The target is the co-chaperonin GroES from Caldicellulosiruptor saccharolyticus.

Target sequence: MKIRPIGDRILIKFKEREEVTKSGIVLPDTVKEKPQIAEVIEVGPGGIVDGEKVEMVVKKGDKVIVSKYAGTEIKIDGEEYTIIRQDDVLAIIED

Starting minibinder sequence: SEREREYREMLAAYIAQARRRPISEEDFEEIKIYQFAVFIQNGMSQKAARRRVRRYIREIRRAQQ

In silico complex, binder last:
């Protein structure tokens, strides 16, 4: 099954949280909530959303940091995904 | 504040590890991404987060010397 977001919506998949680097350095967990990093799976076309023109700047394959509690969770073929709005993206992580 | 104390504790934990074993460049890249995400998700601006991450990396490297 394939999901095509509309408007300024974005389909993302959260990455599993890492507690240790590949070589064994422990990433400290002294903050209440660990960061949520996601991969962008599909991107809506943008256009007029709520009376304003929205240009999509997030692209399929981007890694993004998302606002806490953003979006709606959905399950596709046993996998968990989330639908958010572009404004829920706080930053794009560049390689 | 409570948040700033937590951030200081995170840095101290990195420094403690740096004193016990080498931290590779690959490790530093993972630390950068993780700390940037922590700072951003907890409300820091991108500019401030980048600045804070740079300071963290500098201090961790110094602890290895």

All structures and binding outcomes described here are computed predictions, and none has been measured.

The first variant, p.Ala13Thr in binder helix 1, ranks better than the starting design. Both residues lie against target Pro28, which the larger threonine may cover more fully, and binder Gln17 gains contact with target Ile25. This variant becomes the template, the best design so far, on which further replacements are made.

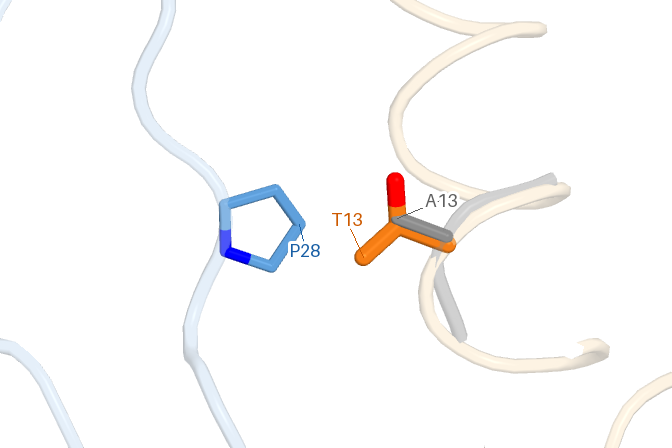
The p.Ala13Thr replacement beside target Pro28, with the old side chain gray, the new one orange and the target blue. Each close-up shows one of several predicted models, with close polar atoms joined by dashes; a bond that most other predictions lack is treated as absent in the text.

With p.Met10Gln, also in helix 1, predicted binding is reduced. The methionine rests on target Pro28 and Thr30, but the variant cannot be placed reliably, so no new contacts explain the loss. The template keeps Met10.

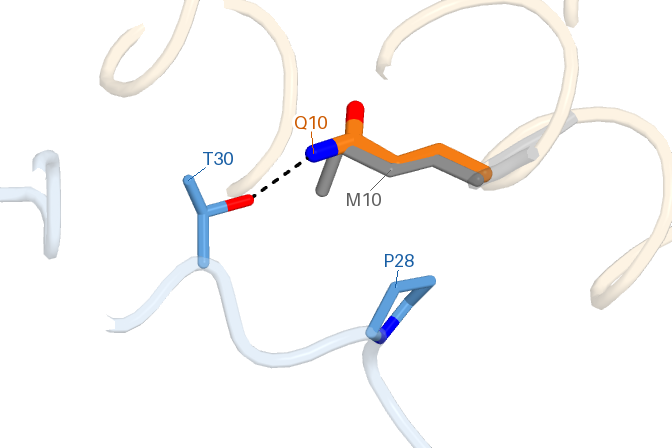
The p.Met10Gln replacement with target Pro28 and Thr30.

Combining p.Arg8Glu, p.Glu9Ala, p.Ile23Met and p.Gln41Thr gives a variant that ranks better and becomes the template. Binder positions 8 and 9 have no persistent target contact, and loop residue 23 stays on target Ile25. In helix 2, Gln41 hydrogen-bonds to the backbone of target Gln36 and Val66, whereas the shorter Thr41 gives up those bonds and sits against target Glu33 and Pro35. Neighboring binder Asn42 gains a hydrogen bond to the target Glu33 backbone. Threonine may let the helix seat better, although its effect is not isolated.

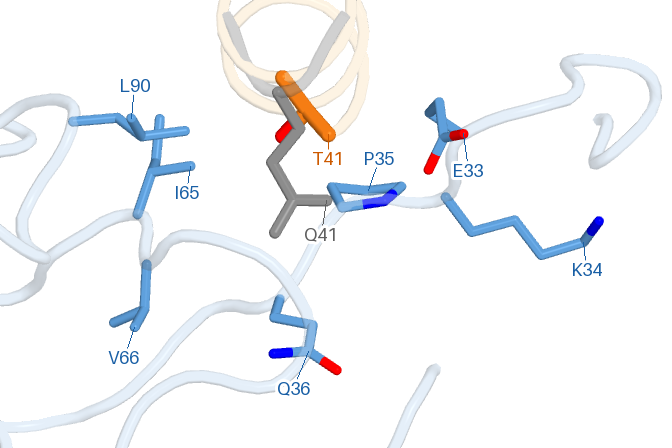
The p.Gln41Thr replacement among target Glu33, Pro35, Gln36 and Val66.

Predicted binding is essentially unchanged by p.Ser24Thr. Neither side chain at this binder loop position engages the target consistently, and the template stays as it is.

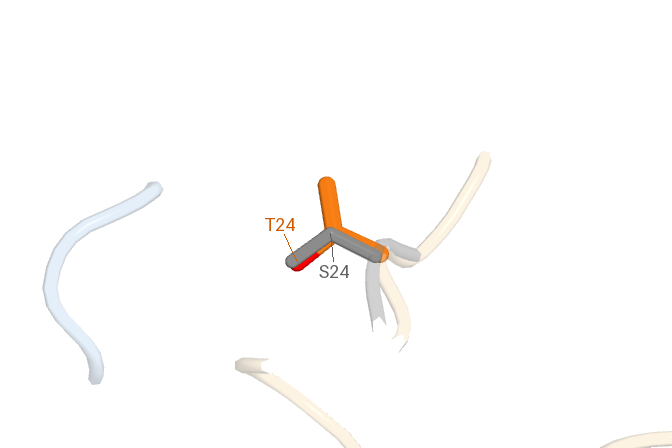
The p.Ser24Thr replacement, with no target residue near enough to draw.

A variant carrying p.Arg21Ile and p.Thr41Gln is expected to be a weaker binder and is set aside. In the binder loop, Ile21 still touches target Ile25 but lacks arginine's hydrogen bond to the target Ser23 backbone. Binder Gln41 recovers its bonds to the target backbone, while binder Tyr34 and Ile40 lose contact with target Pro28 and Ala91, respectively. The restored bonds may come at the expense of packing elsewhere.

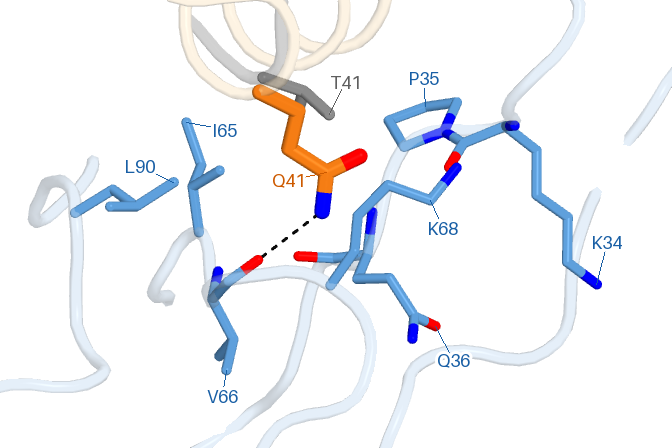
The p.Thr41Gln replacement with target Pro35, Gln36, Val66 and Lys68.

Pairing p.Glu6Gly with p.Arg21Ile leaves the ranking about the same, and neither is adopted. In helix 1, Glu6 only grazes the target, while Gly6 forms a backbone hydrogen bond to target Thr30. Binder Ile21 again forgoes the bond to target Ser23. That bond therefore appears dispensable, which points to binder Gln41 as the likelier liability in the preceding variant.

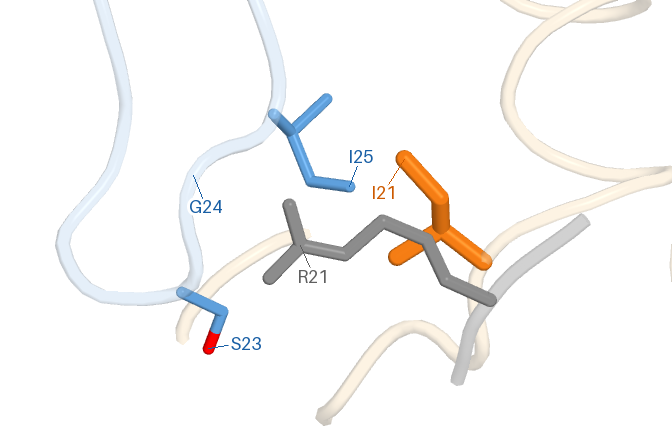
The p.Arg21Ile replacement beside target Ser23, Gly24 and Ile25.

Together, p.Thr13Ala, p.Arg21Gln, p.Met23Ile and p.Thr41Gln rank worse, so the template stands. Binder residue 13 remains on target Pro28, and binder residues 21 and 23 on target Ile25. The return of Gln41 again restores its backbone bonds, but binder Asn42 loses its hold on target Glu33. Three of these replacements undo earlier adopted ones, and the loss cannot be assigned to any one change.

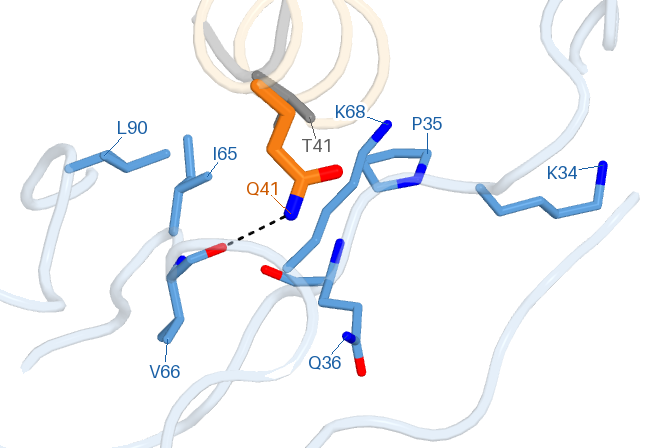
The p.Thr41Gln replacement among target Gln36, Ile65, Val66 and Lys68.

Predicted binding is sharply reduced when p.Asp27Gln, p.Ala37Met and p.Val38Met enter helix 2, and all are discarded. In the template, Asp27 hydrogen-bonds to target Thr21 and Ser23, Ala37 nestles against target Pro35, Ile37 and Ile65, and Val38 meets target Val31 and Pro35. The variant yields no dependable model of the complex. Long methionines plausibly overfill spaces suited to small side chains, though losing the aspartate's bonds could also matter.

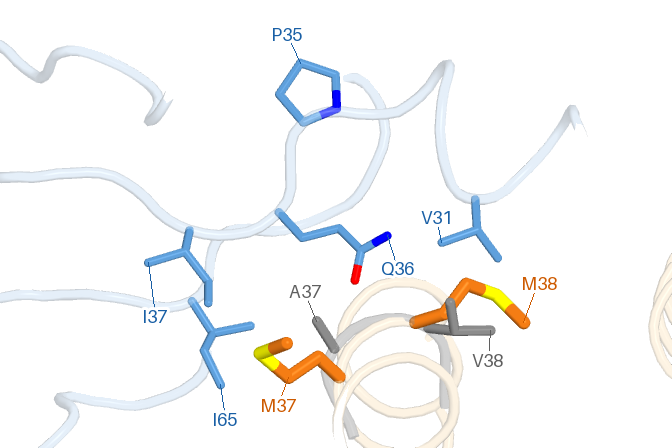
The p.Ala37Met and p.Val38Met replacements with target Val31, Pro35, Ile37 and Ile65.

The variant with p.Glu6Leu and p.Val38Tyr ranks far worse and is not kept. Its position on the target is uncertain. Because template Glu6 is peripheral while Val38 lies directly against target Val31 and Pro35, crowding by the tyrosine ring is the more plausible cause.

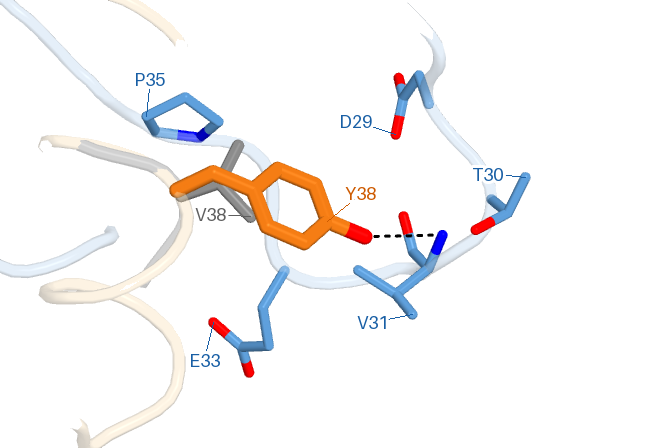
The p.Val38Tyr replacement near target Val31, Glu33 and Pro35.

In helix 1, p.Tyr7His makes no appreciable difference to predicted binding. Histidine lacks the tyrosine's contact with target Val31, and binder Met10 and Val38 also disengage from that residue. Covering Val31 thus seems optional in this template, which retains Tyr7.

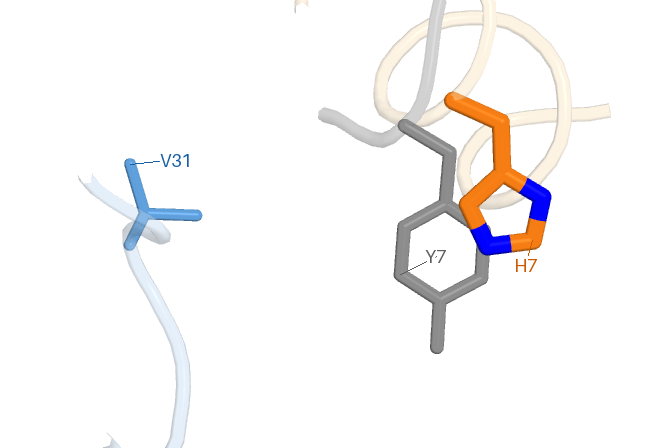
The p.Tyr7His replacement beside target Val31.

Introducing p.Glu6Trp, p.Gln17Phe and p.Gln46Tyr is expected to give a much weaker binder, and the template is unaltered. No reliable bound arrangement emerges. Template Glu6 and helix 3 residue Gln46 only skim the target, but Gln17 in helix 1 lies along target Ile25 and Val26 and hydrogen-bonds to the Val26 backbone. A phenylalanine side chain cannot make that bond, which may explain the loss, as may the bulk of three new aromatic residues.

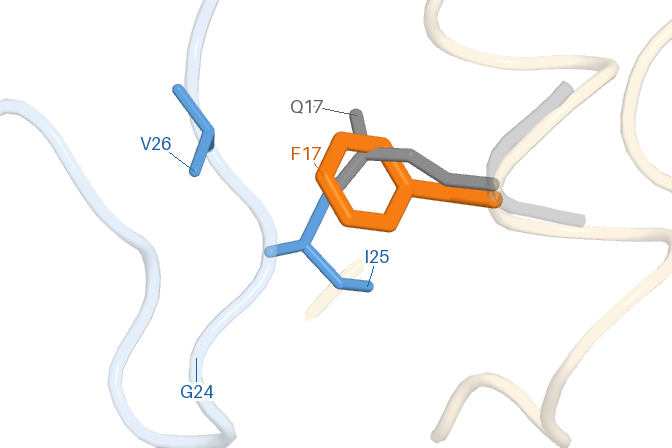
The p.Gln17Phe replacement with target Gly24, Ile25 and Val26.

With p.Arg21Ile and p.Glu30Ser, predicted binding is improved, and both enter the template. In helix 2, Glu30 holds a negative charge close to target Glu18, whereas the small, neutral Ser30 hydrogen-bonds to it. Binder Ile21 stays on target Ile25. Since neither earlier variant containing Ile21 ranks better, exchanging repulsion for a hydrogen bond is the likelier source of the gain. It comes even though binder Glu29 approaches the like-charged target Asp95 and contacts with target Val31 are lost.

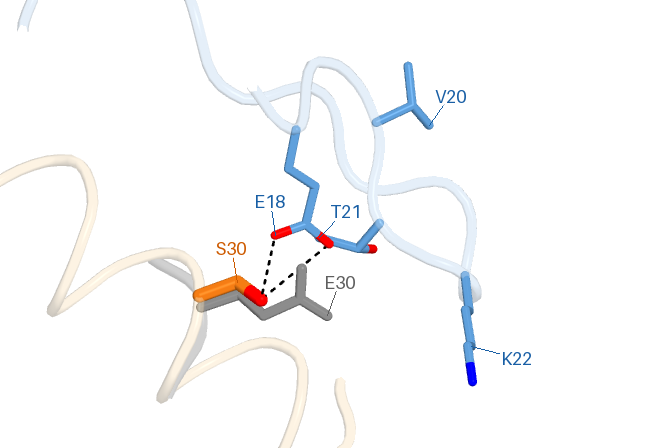
The p.Glu30Ser replacement near target Glu18, Thr21 and Lys22.

The combination of p.Met10Gln and p.Glu26Asp ranks level with the template and is not carried forward. Binder Gln10 preserves the contact with target Pro28 and adds a hydrogen bond to its backbone, while position 26 in helix 2 has no lasting target contact in either form. The contrast with p.Met10Gln alone suggests that its effect depends on the surrounding binder sequence.

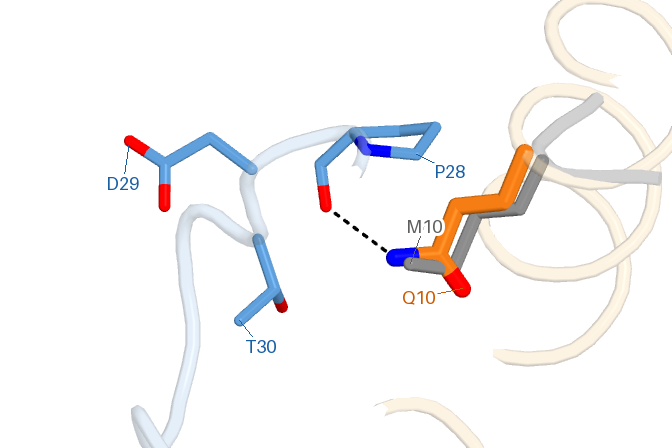
The p.Met10Gln replacement beside target Pro28, Asp29 and Thr30.

On its own, p.Thr41Ser ranks worse. Threonine sits against target Glu33 and Pro35, whereas serine merely brushes them and their neighbors. Serine retains the hydroxyl but lacks the methyl group, implying that this small nonpolar surface matters. Thr41 stays in the template.

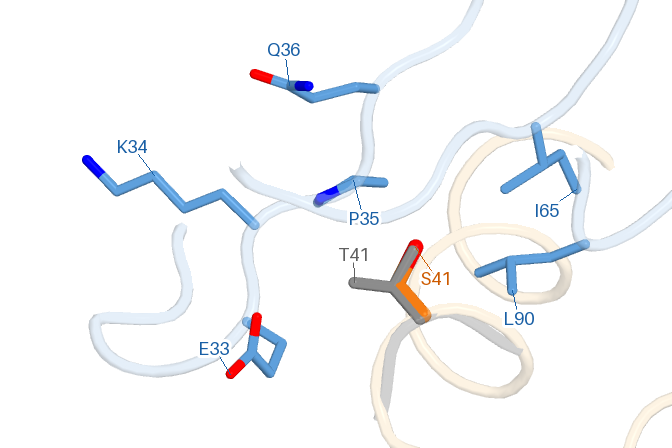
The p.Thr41Ser replacement with target Glu33, Lys34, Pro35 and Gln36.

Predicted binding holds about steady with p.Ile21Met. Either hydrophobic side chain reaches target Ile25 from the binder loop, so exact shape appears unimportant here. The template retains Ile21.

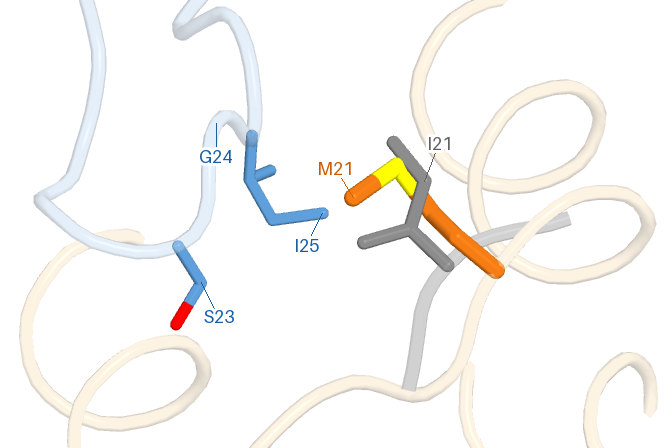
The p.Ile21Met replacement near target Ser23, Gly24 and Ile25.

A variant bearing p.Tyr7Phe, p.Met10Gln and p.Ser24Thr is expected to be a stronger binder and becomes the template. Binder Tyr7 has no stable target contact at this stage, but Phe7 meets target Val31, as do binder Glu6, Gln10 and Val38. Gln10 and Glu6 also hydrogen-bond to the target backbone at Pro28 and Lys32, respectively, while binder residue 24 remains at the fringe. The less polar ring and the added bonds may jointly secure this target loop, but their contributions are not separated.

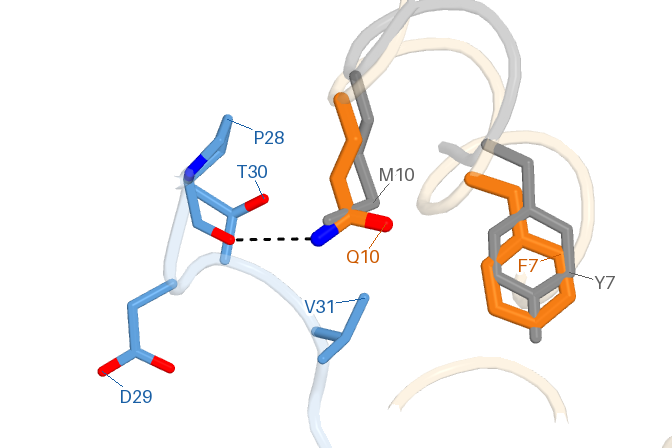
The p.Met10Gln and p.Tyr7Phe replacements along target Pro28 to Val31.

The set p.Glu6Gly, p.Phe7His, p.Ala16Glu and p.Ser30Thr ranks far worse and is dropped. Helix 1 loses most of its contact with target Val31 and its bond to target Lys32, while binder position 16 stays off the interface. Binder Thr30 touches target Thr21 and Leu27 instead of bonding to target Glu18. A new salt bridge between binder Glu26 and target Lys22 does not compensate. Binder Gly6 and His7 are each tolerated in an earlier template, so the cost may arise from their combination in this one, from the lost Glu18 bond, or from both.

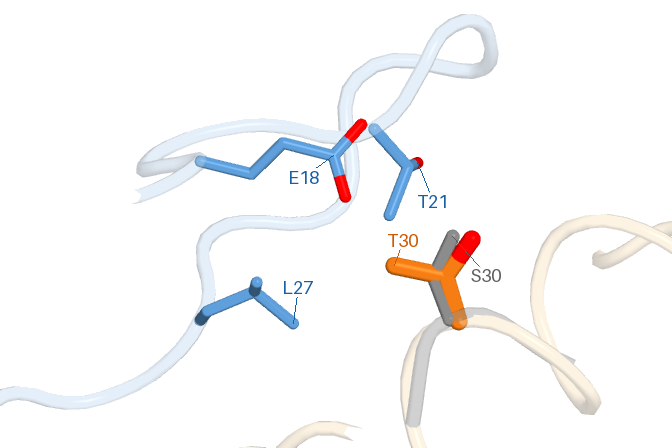
The p.Ser30Thr replacement with target Glu18, Thr21 and Leu27.

The best design overall carries p.Tyr7Phe, p.Arg8Glu, p.Glu9Ala, p.Met10Gln, p.Ala13Thr, p.Arg21Ile, p.Ile23Met, p.Ser24Thr, p.Glu30Ser and p.Gln41Thr. It ranks far better than the starting design, and its interface is predicted with confidence.

Final sequence: SEREREFEAQLATYIAQARRIPMTEEDFESIKIYQFAVFITNGMSQKAARRRVRRYIREIRRAQQ

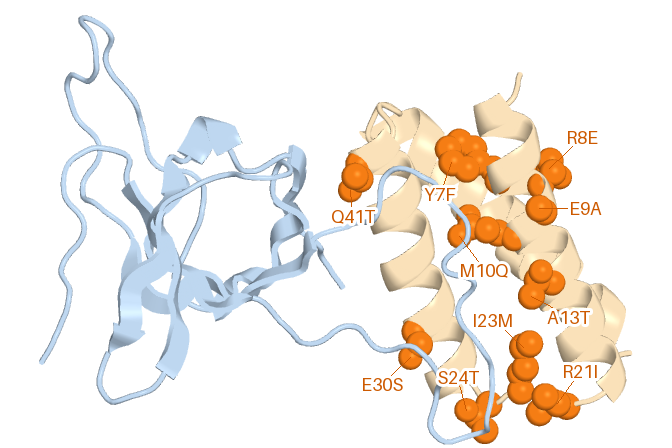
The final complex, with the target pale blue, the binder pale orange and side chains that differ from the start as orange spheres.

The predictions favor a binder that follows the target loop from Glu18 to Pro35 with both nonpolar contacts and hydrogen bonds. In helix 1, this means Phe7 on target Val31, Thr13 on target Pro28 and Gln17 bonding to the target backbone, joined by Gln10 in a suitable sequence context. Hydrophobic binder residues at 21 and 23 cover target Ile25. In helix 2, the favored design keeps Asp27 bonded to target Thr21 and Ser23, and places a small, neutral hydrogen-bonding serine at 30 opposite target Glu18.

Further along that helix, the models favor compact Ala37, Val38 and Thr41 around target Pro35. Binder Tyr34 also lies on the target loop, and binder Ile33, Phe36 and Ile40 cover the hydrophobic surface of target Ile65, Leu90, Ala91 and Ile93, although no variant tests these four positions. The predictions disfavor serine at binder position 41. On the less direct evidence of combined replacements, they also argue against glutamine at 41, a negative charge or threonine at 30, bulky side chains at 37 and 38, and an aromatic ring at 17.